Student: The site includes a single aromatic residue, a tyrosine at the very end of the target chain. The target is the RNA chaperone Hfq from Enterococcus: MENRTTERQKAFRPKRPVKRMPNQRELLERKKGQLVKVAFLDGKMVTGTLLEIGKYECLLAVKEKEQPVIVYKHAIKYLY

Our starting nanobody, numbered sequentially along the chain, is: QVQLQESGGGLVQPGGSLRLSCAASGSGSTFDPMGWYRQDPGKGRELVALITFAGQTVYAGSVKGRFTISRDNAKNTVYLEMSSLKPEDTAVYYCNAAIEVGGDRPGSFWGQGTQVTVSS

This is the structural model for those sequences.
Amino acid sequence: MENRTTERQKAFRPKRPVKRMPNQRELLERKKGQLVKVAFLDGKMVTGTLLEIGKYECLLAVKEKEQPVIVYKHAIKYLY
Amino acid sequence: QVQLQESGGGLVQPGGSLRLSCAASGSGSTFDPMGWYRQDPGKGRELVALITFAGQTVYAGSVKGRFTISRDNAKNTVYLEMSSLKPEDTAVYYCNAAIEVGGDRPGSFWGQGTQVTVSS
């Protein structure tokens, strides 16, 4: 059973599939181990190292704190 | 201008050891965090280990117990002690260091990479 043909047909194929946008978890995973700035819904901003990413929370190392801070995802407006 | 200088890569036999060093310069501020990533051909960079200025560490599961990250804050230098090396540890290892740049924006800087090859 051979998939090769001696004649090539011009076939119109659909365009490449629509690019799948990364979900929120995928975007966060790209930031793991990186210094980020987190904007909270209350307007405060904090800079820290994204140490770990859980289902509902992140662990953030903040320079002014001796212990990592638990940051709940639902309180985040955006980060970069 | 921030510069990262890596050293310590090379060829070792399985079970061997290497020590990587990365010195960061060109800023009057503290680098936080500092760490090591590695990249196989055709793959993206993956975190190997990081260390914060306060000494908090994170390791990839595949290296935990075999690799130790440390830093000398006075020299802005990070070290990776690699032991019990396996062929799958073969990769280009990149130093990474972060600092806030003008306007309090996070900045991330990378070294040129150092090759580690674990082969019989």

How does it sit?

Tutor: Its CDR3 lies across the target's Leu35, Val36, Lys37 and Tyr80, while CDR2 reaches Leu51 and Pro68. Every structure and outcome here is a computational prediction, not an assay result. Substitutions are in the binder, and each mutant faces the incumbent, the best design so far.

Student: Would V58L be preferred over the starting design?

Tutor: Yes, it is predicted to bind better and becomes the incumbent. In CDR2, Val58 packs against target Leu51; the longer leucine meets target Lys32 instead, while binder Gln56 takes up Leu51. Binder Thr30 also gains target Lys63. The extra reach plausibly spreads the packing.

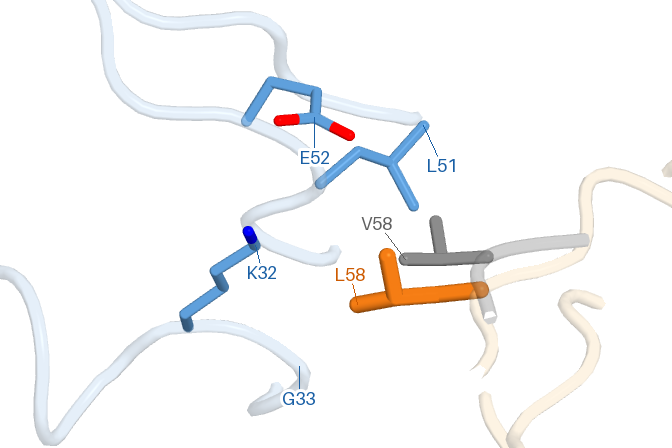
V58L near target Lys32 and Leu51, with the old side chain gray, the new one orange and target residues blue. Throughout, dashed lines are the polar contacts of just the one model drawn; the text counts only contacts that most of the models share.

Student: Should A54E/D104Y go into affinity maturation?

Tutor: No, it seems to undermine predicted binding severely. In the incumbent, CDR2's Ala54 grazes target Lys65, and CDR3's Asp104 makes a backbone hydrogen bond to target Lys37. The mutant has no reliable pose, so neither substitution can be singled out.

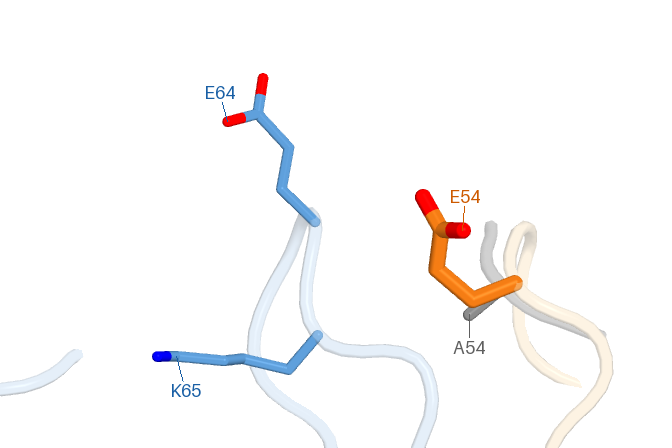
A54E beside target Glu64 and Lys65.

Student: True or false: with L58T/R105W, the nanobody no longer binds as well.

Tutor: True, it is expected to bind far less well, with no convincing placement. Threonine may be too short and polar to replace leucine against target Lys32, but a bulky tryptophan also replaces CDR3's Arg105, which brushes target Tyr80. Either could be responsible.

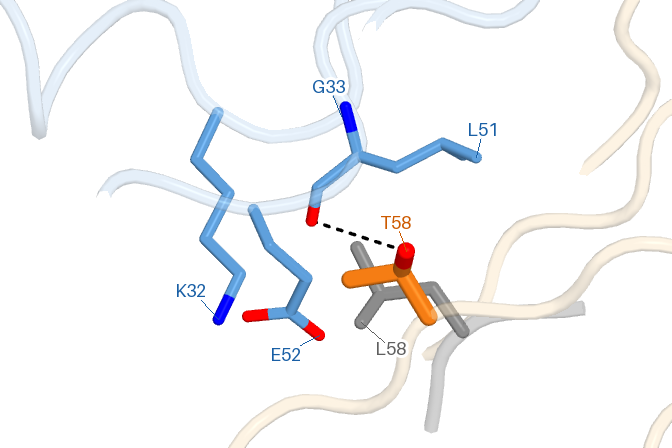
L58T near target Lys32 and Leu51.

Student: What is the net effect of Q56N?

Tutor: A net gain in predicted binding, and we keep it. The shorter CDR2 amide still packs against target Leu51 and Pro68 but loses the hydrogen bond to target Glu66's backbone. It may fit more snugly, though the contacts don't explain the gain.

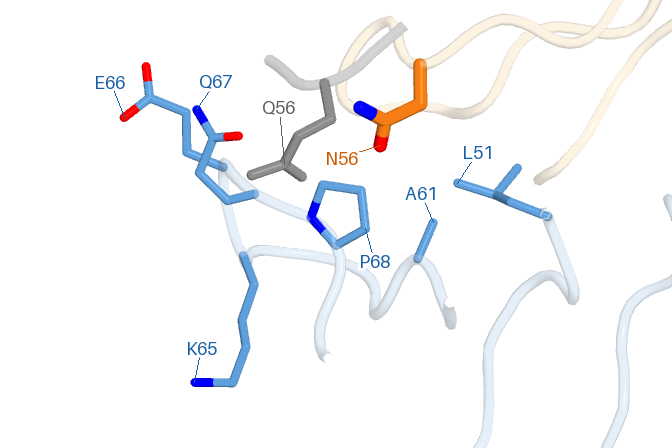
Q56N among target Leu51, Glu66 and Pro68.

Student: Would L58A bind weaker or stronger?

Tutor: Much weaker, most likely, as the model cannot settle on a pose. Leucine's packing against target Lys32 is probably beyond a methyl group. With valine workable and leucine better, this position appears to need nonpolar bulk.

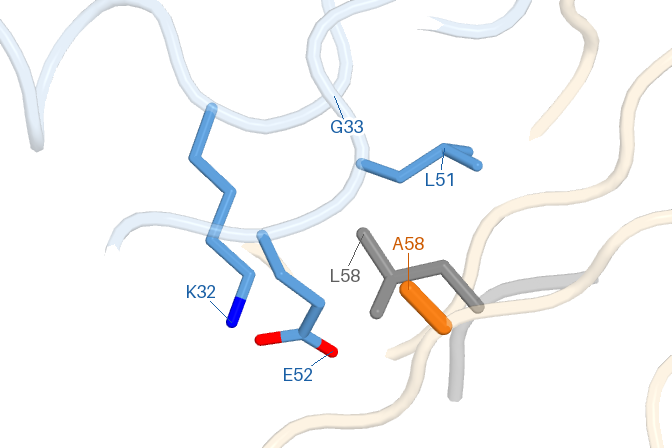
L58A near target Lys32 and Leu51.

Student: Would A54N/D104V be a step backward?

Tutor: No, a predicted step forward, and both substitutions stay. Where alanine only skims target Lys65, Asn54 hydrogen-bonds to the backbone of Lys63 and Lys65. Val104 gives up aspartate's salt bridge with target Lys37 but keeps the backbone hydrogen bond. An amide suits an exposed loop backbone, though the credit cannot be divided.

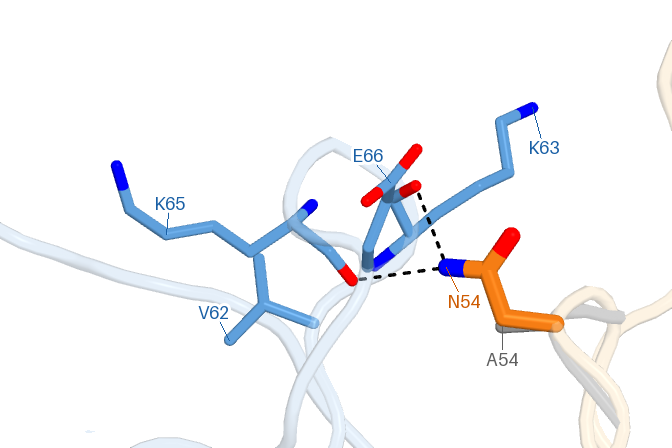
A54N beside target Lys63 and Lys65.

Student: Would E100D be preferred over the incumbent?

Tutor: No, the incumbent is predicted to bind better. The shorter CDR3 acid keeps its salt bridge with target Lys37 and its packing on Thr47, but loses the hydrogen bond to Thr47. Binder Val104 also loses its bond to Lys37 and replaces binder Pro106 against target Tyr80. Glutamate's length seems to keep this loop aligned.

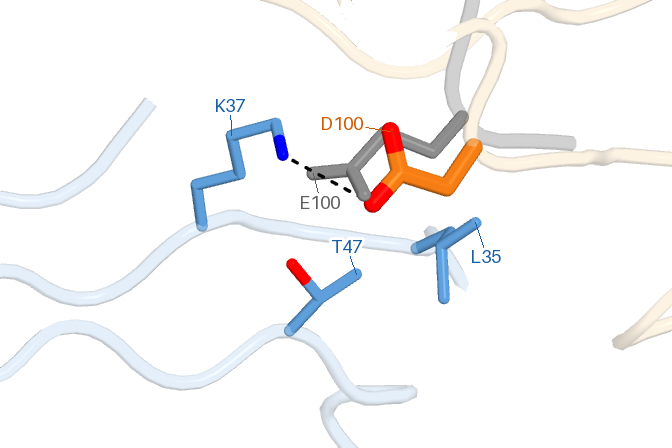
E100D near target Lys37 and Thr47.

Student: Should P106I go into the maturation round?

Tutor: No, it seems to damage computed binding badly. CDR3's Pro106 nestles against target Leu35, Val36, Lys37 and Tyr80, whereas isoleucine yields no trustworthy pose. Proline's compact ring probably both fits this patch and stiffens the loop.

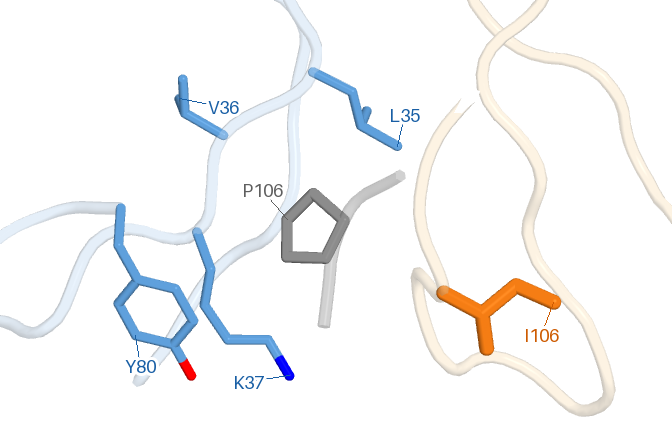
P106I laid onto the earlier pose, by target Leu35, Val36, Lys37 and Tyr80.

Student: True or false: F53Y makes the nanobody bind less well.

Tutor: False, it is predicted to bind about as well, so the incumbent stands. Either ring at this CDR2 position packs against target Lys63, and the hydroxyl adds no evident contact.

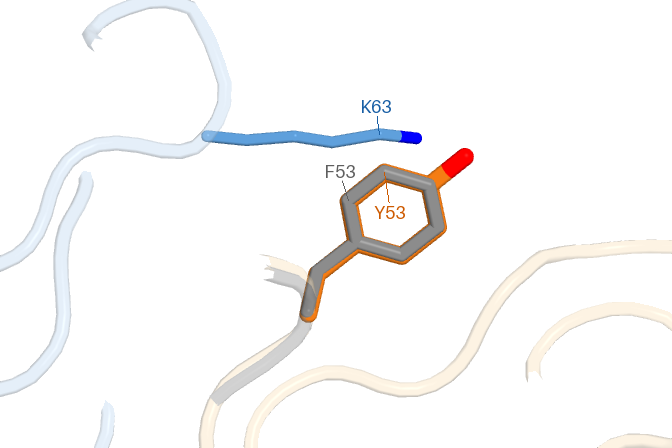
F53Y beside target Lys63.

Student: What net effect does I99M have?

Tutor: Essentially none on predicted binding, so isoleucine stays. Both side chains sit in CDR3 at the fringe of target Leu35, presumably too peripheral to matter much.

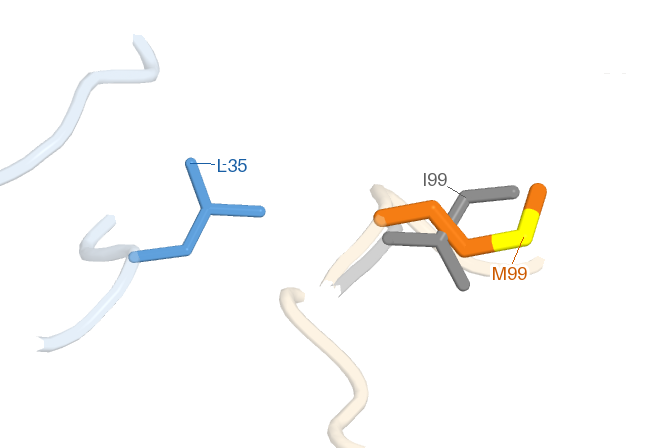
I99M near target Leu35.

Student: Is P106Q weaker or stronger?

Tutor: Far weaker, by prediction. Glutamine holds no stable contact in place of proline's, and binder Arg105 moves onto target Leu35 and Thr47. Binder Glu100 abandons its bonds to target Lys37 and Thr47 for a salt bridge with Lys63, which binder Phe53 releases. The interface appears to slip without the ring.

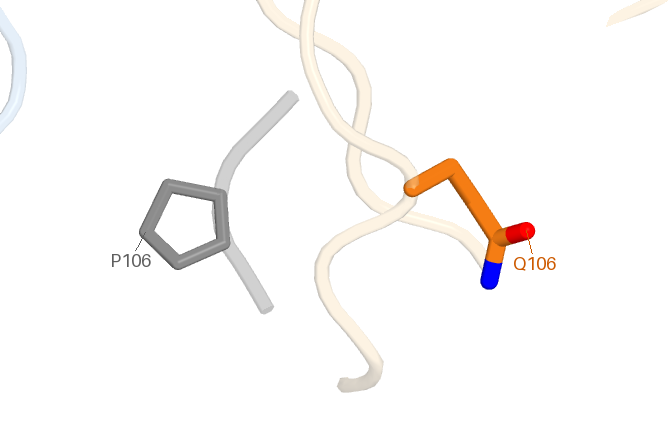
P106Q, with the old binder laid onto the new pose and no target residue close enough to draw.

Student: Is T30D/P106I a step backward?

Tutor: Yes, modelled binding worsens. Ile106 retains only target Leu35 from proline's patch, and binder Val104 loses its bond to target Lys37. In CDR1, Asp30 grazes target Lys63, just as threonine does. The loss is milder than with P106I alone, hinting that aspartate helps, though its contacts don't show how.

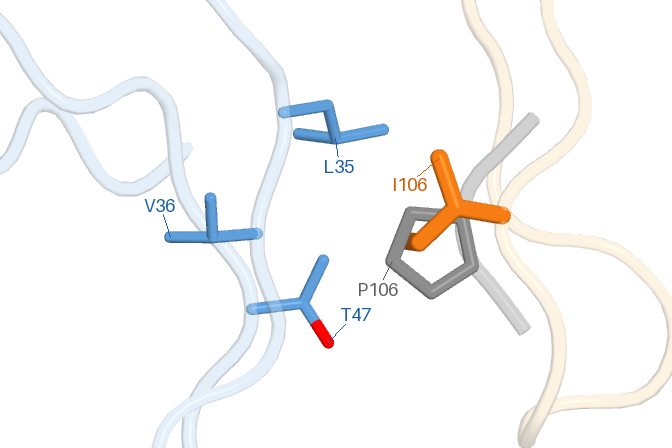
P106I near target Leu35, Val36 and Thr47, with the old binder laid onto the new pose.

Student: Would P106R be preferred over the incumbent?

Tutor: No, the incumbent is expected to bind far better. Arginine finds no lasting contact on proline's patch. Binder Arg105 takes target Leu35 as binder Pro33 leaves it, while Phe53 loses target Lys63 and Glu100 loses target Lys37. Since nonpolar, polar and charged replacements all suffer, proline's shape is the likely requirement.

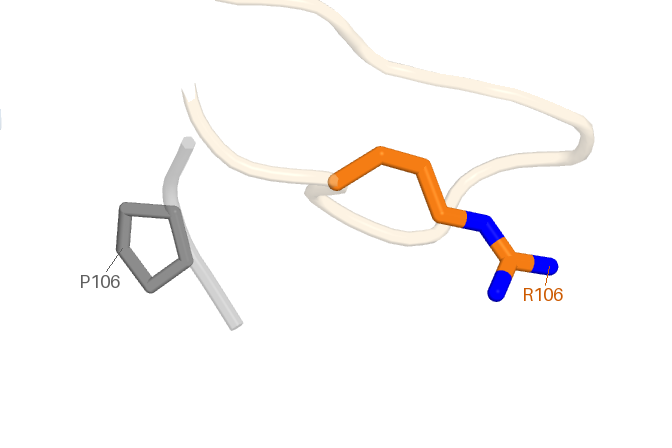
P106R, with the old binder laid onto the new pose and no target residue within drawing range.

Student: Should D32N go into maturation?

Tutor: No, it seems to cut predicted binding sharply. Both CDR1 residues only brush target Leu35, Thr49 and Lys63. Yet in CDR2, Thr52, Phe53 and Asn56 lose target Ala61, Lys63 and Leu51 respectively, although binder Leu58 gains Leu51 and Val104 bonds to target Tyr80. Perhaps the negative charge near Lys63 steadies the pose.

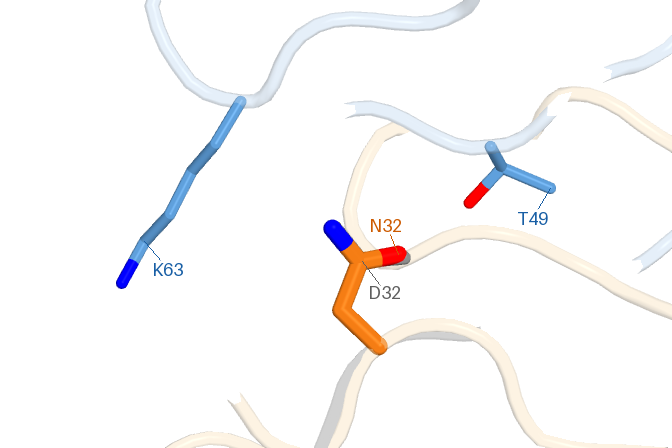
D32N near target Thr49 and Lys63, with the old binder laid onto the new pose.

Student: True or false: with L50G, binding falls below the incumbent's.

Tutor: True, far below in the prediction, and no credible pose emerges. CDR2's Leu50 covers target Gly33, which has no side chain and so allows a close approach. Glycine opposite glycine probably leaves a gap and may loosen CDR2.

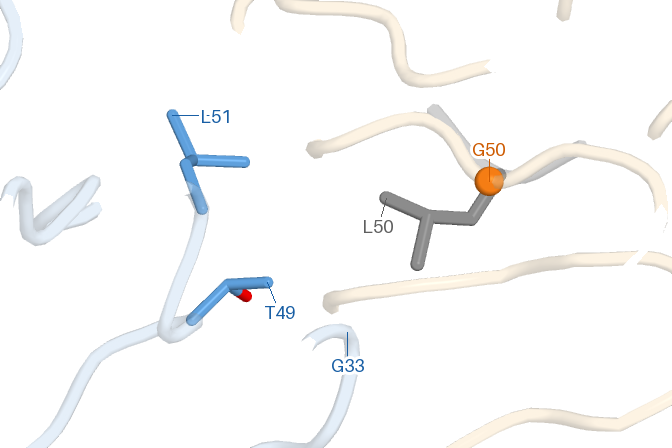
L50G laid onto the earlier pose, near target Gly33, Thr49 and Leu51.

Student: What is the net effect of T30D/P33V?

Tutor: A net gain in computed binding, making a new incumbent. Asp30 goes from threonine's glancing touch to a backbone hydrogen bond with target Lys63. Also in CDR1, Val33 keeps proline's packing on target Thr49 but gives up Leu35. Binder Asp32 now packs on Leu35 and forms a salt bridge with Lys63, and Val104 makes a backbone hydrogen bond to target Tyr80. CDR1 may be settling differently, but neither substitution is tested alone.

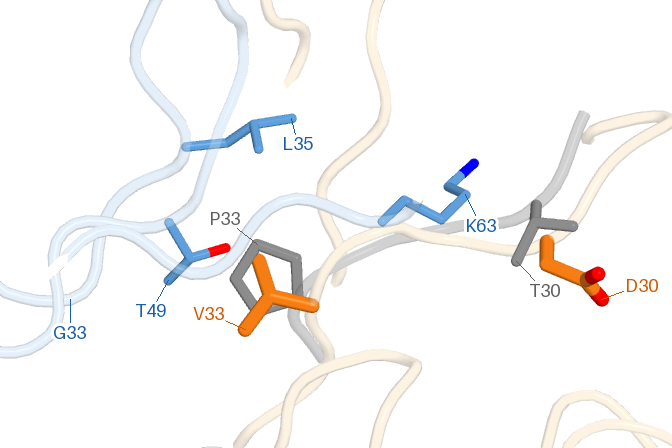
T30D/P33V near target Leu35, Thr49 and Lys63.

Student: Which design is best overall?

Tutor: This last one, carrying T30D/P33V/A54N/Q56N/V58L/D104V. Its modelled interface is confident, and it is predicted to bind far better than the start: QVQLQESGGGLVQPGGSLRLSCAASGSGSDFDVMGWYRQDPGKGRELVALITFNGNTLYAGSVKGRFTISRDNAKNTVYLEMSSLKPEDTAVYYCNAAIEVGGVRPGSFWGQGTQVTVSS

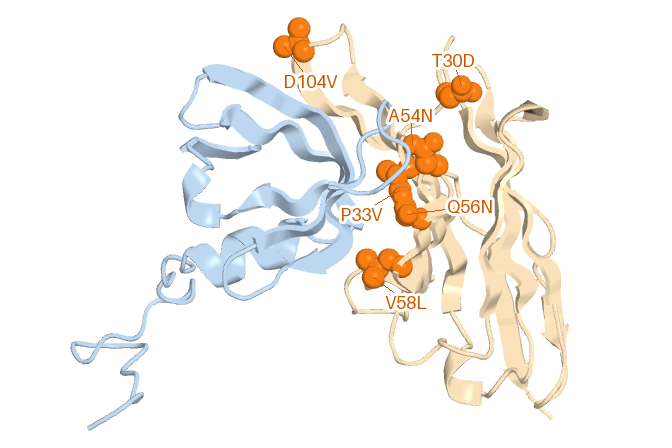
The final complex, with the target pale blue, the binder pale orange and side chains that differ from the start as orange spheres.

Student: So what does this target want?

Tutor: The predictions favor binder Pro106 on the target's Leu35, Val36, Lys37 and Tyr80 patch, with Glu100 long enough to bridge target Lys37 and Thr47. They favor nonpolar bulk from binder Leu50 and Leu58 against target Gly33 and Lys32, and a short amide, Asn56, by target Leu51 and Pro68. Around target Lys63, they favor binder Asp32's charge, with either aromatic ring tried at 53. Asp30 and Asn54 also bond to that loop, though each arrives with a partner substitution. They disfavor replacing Pro106, neutralizing Asp32, shortening Glu100 or stripping back either leucine.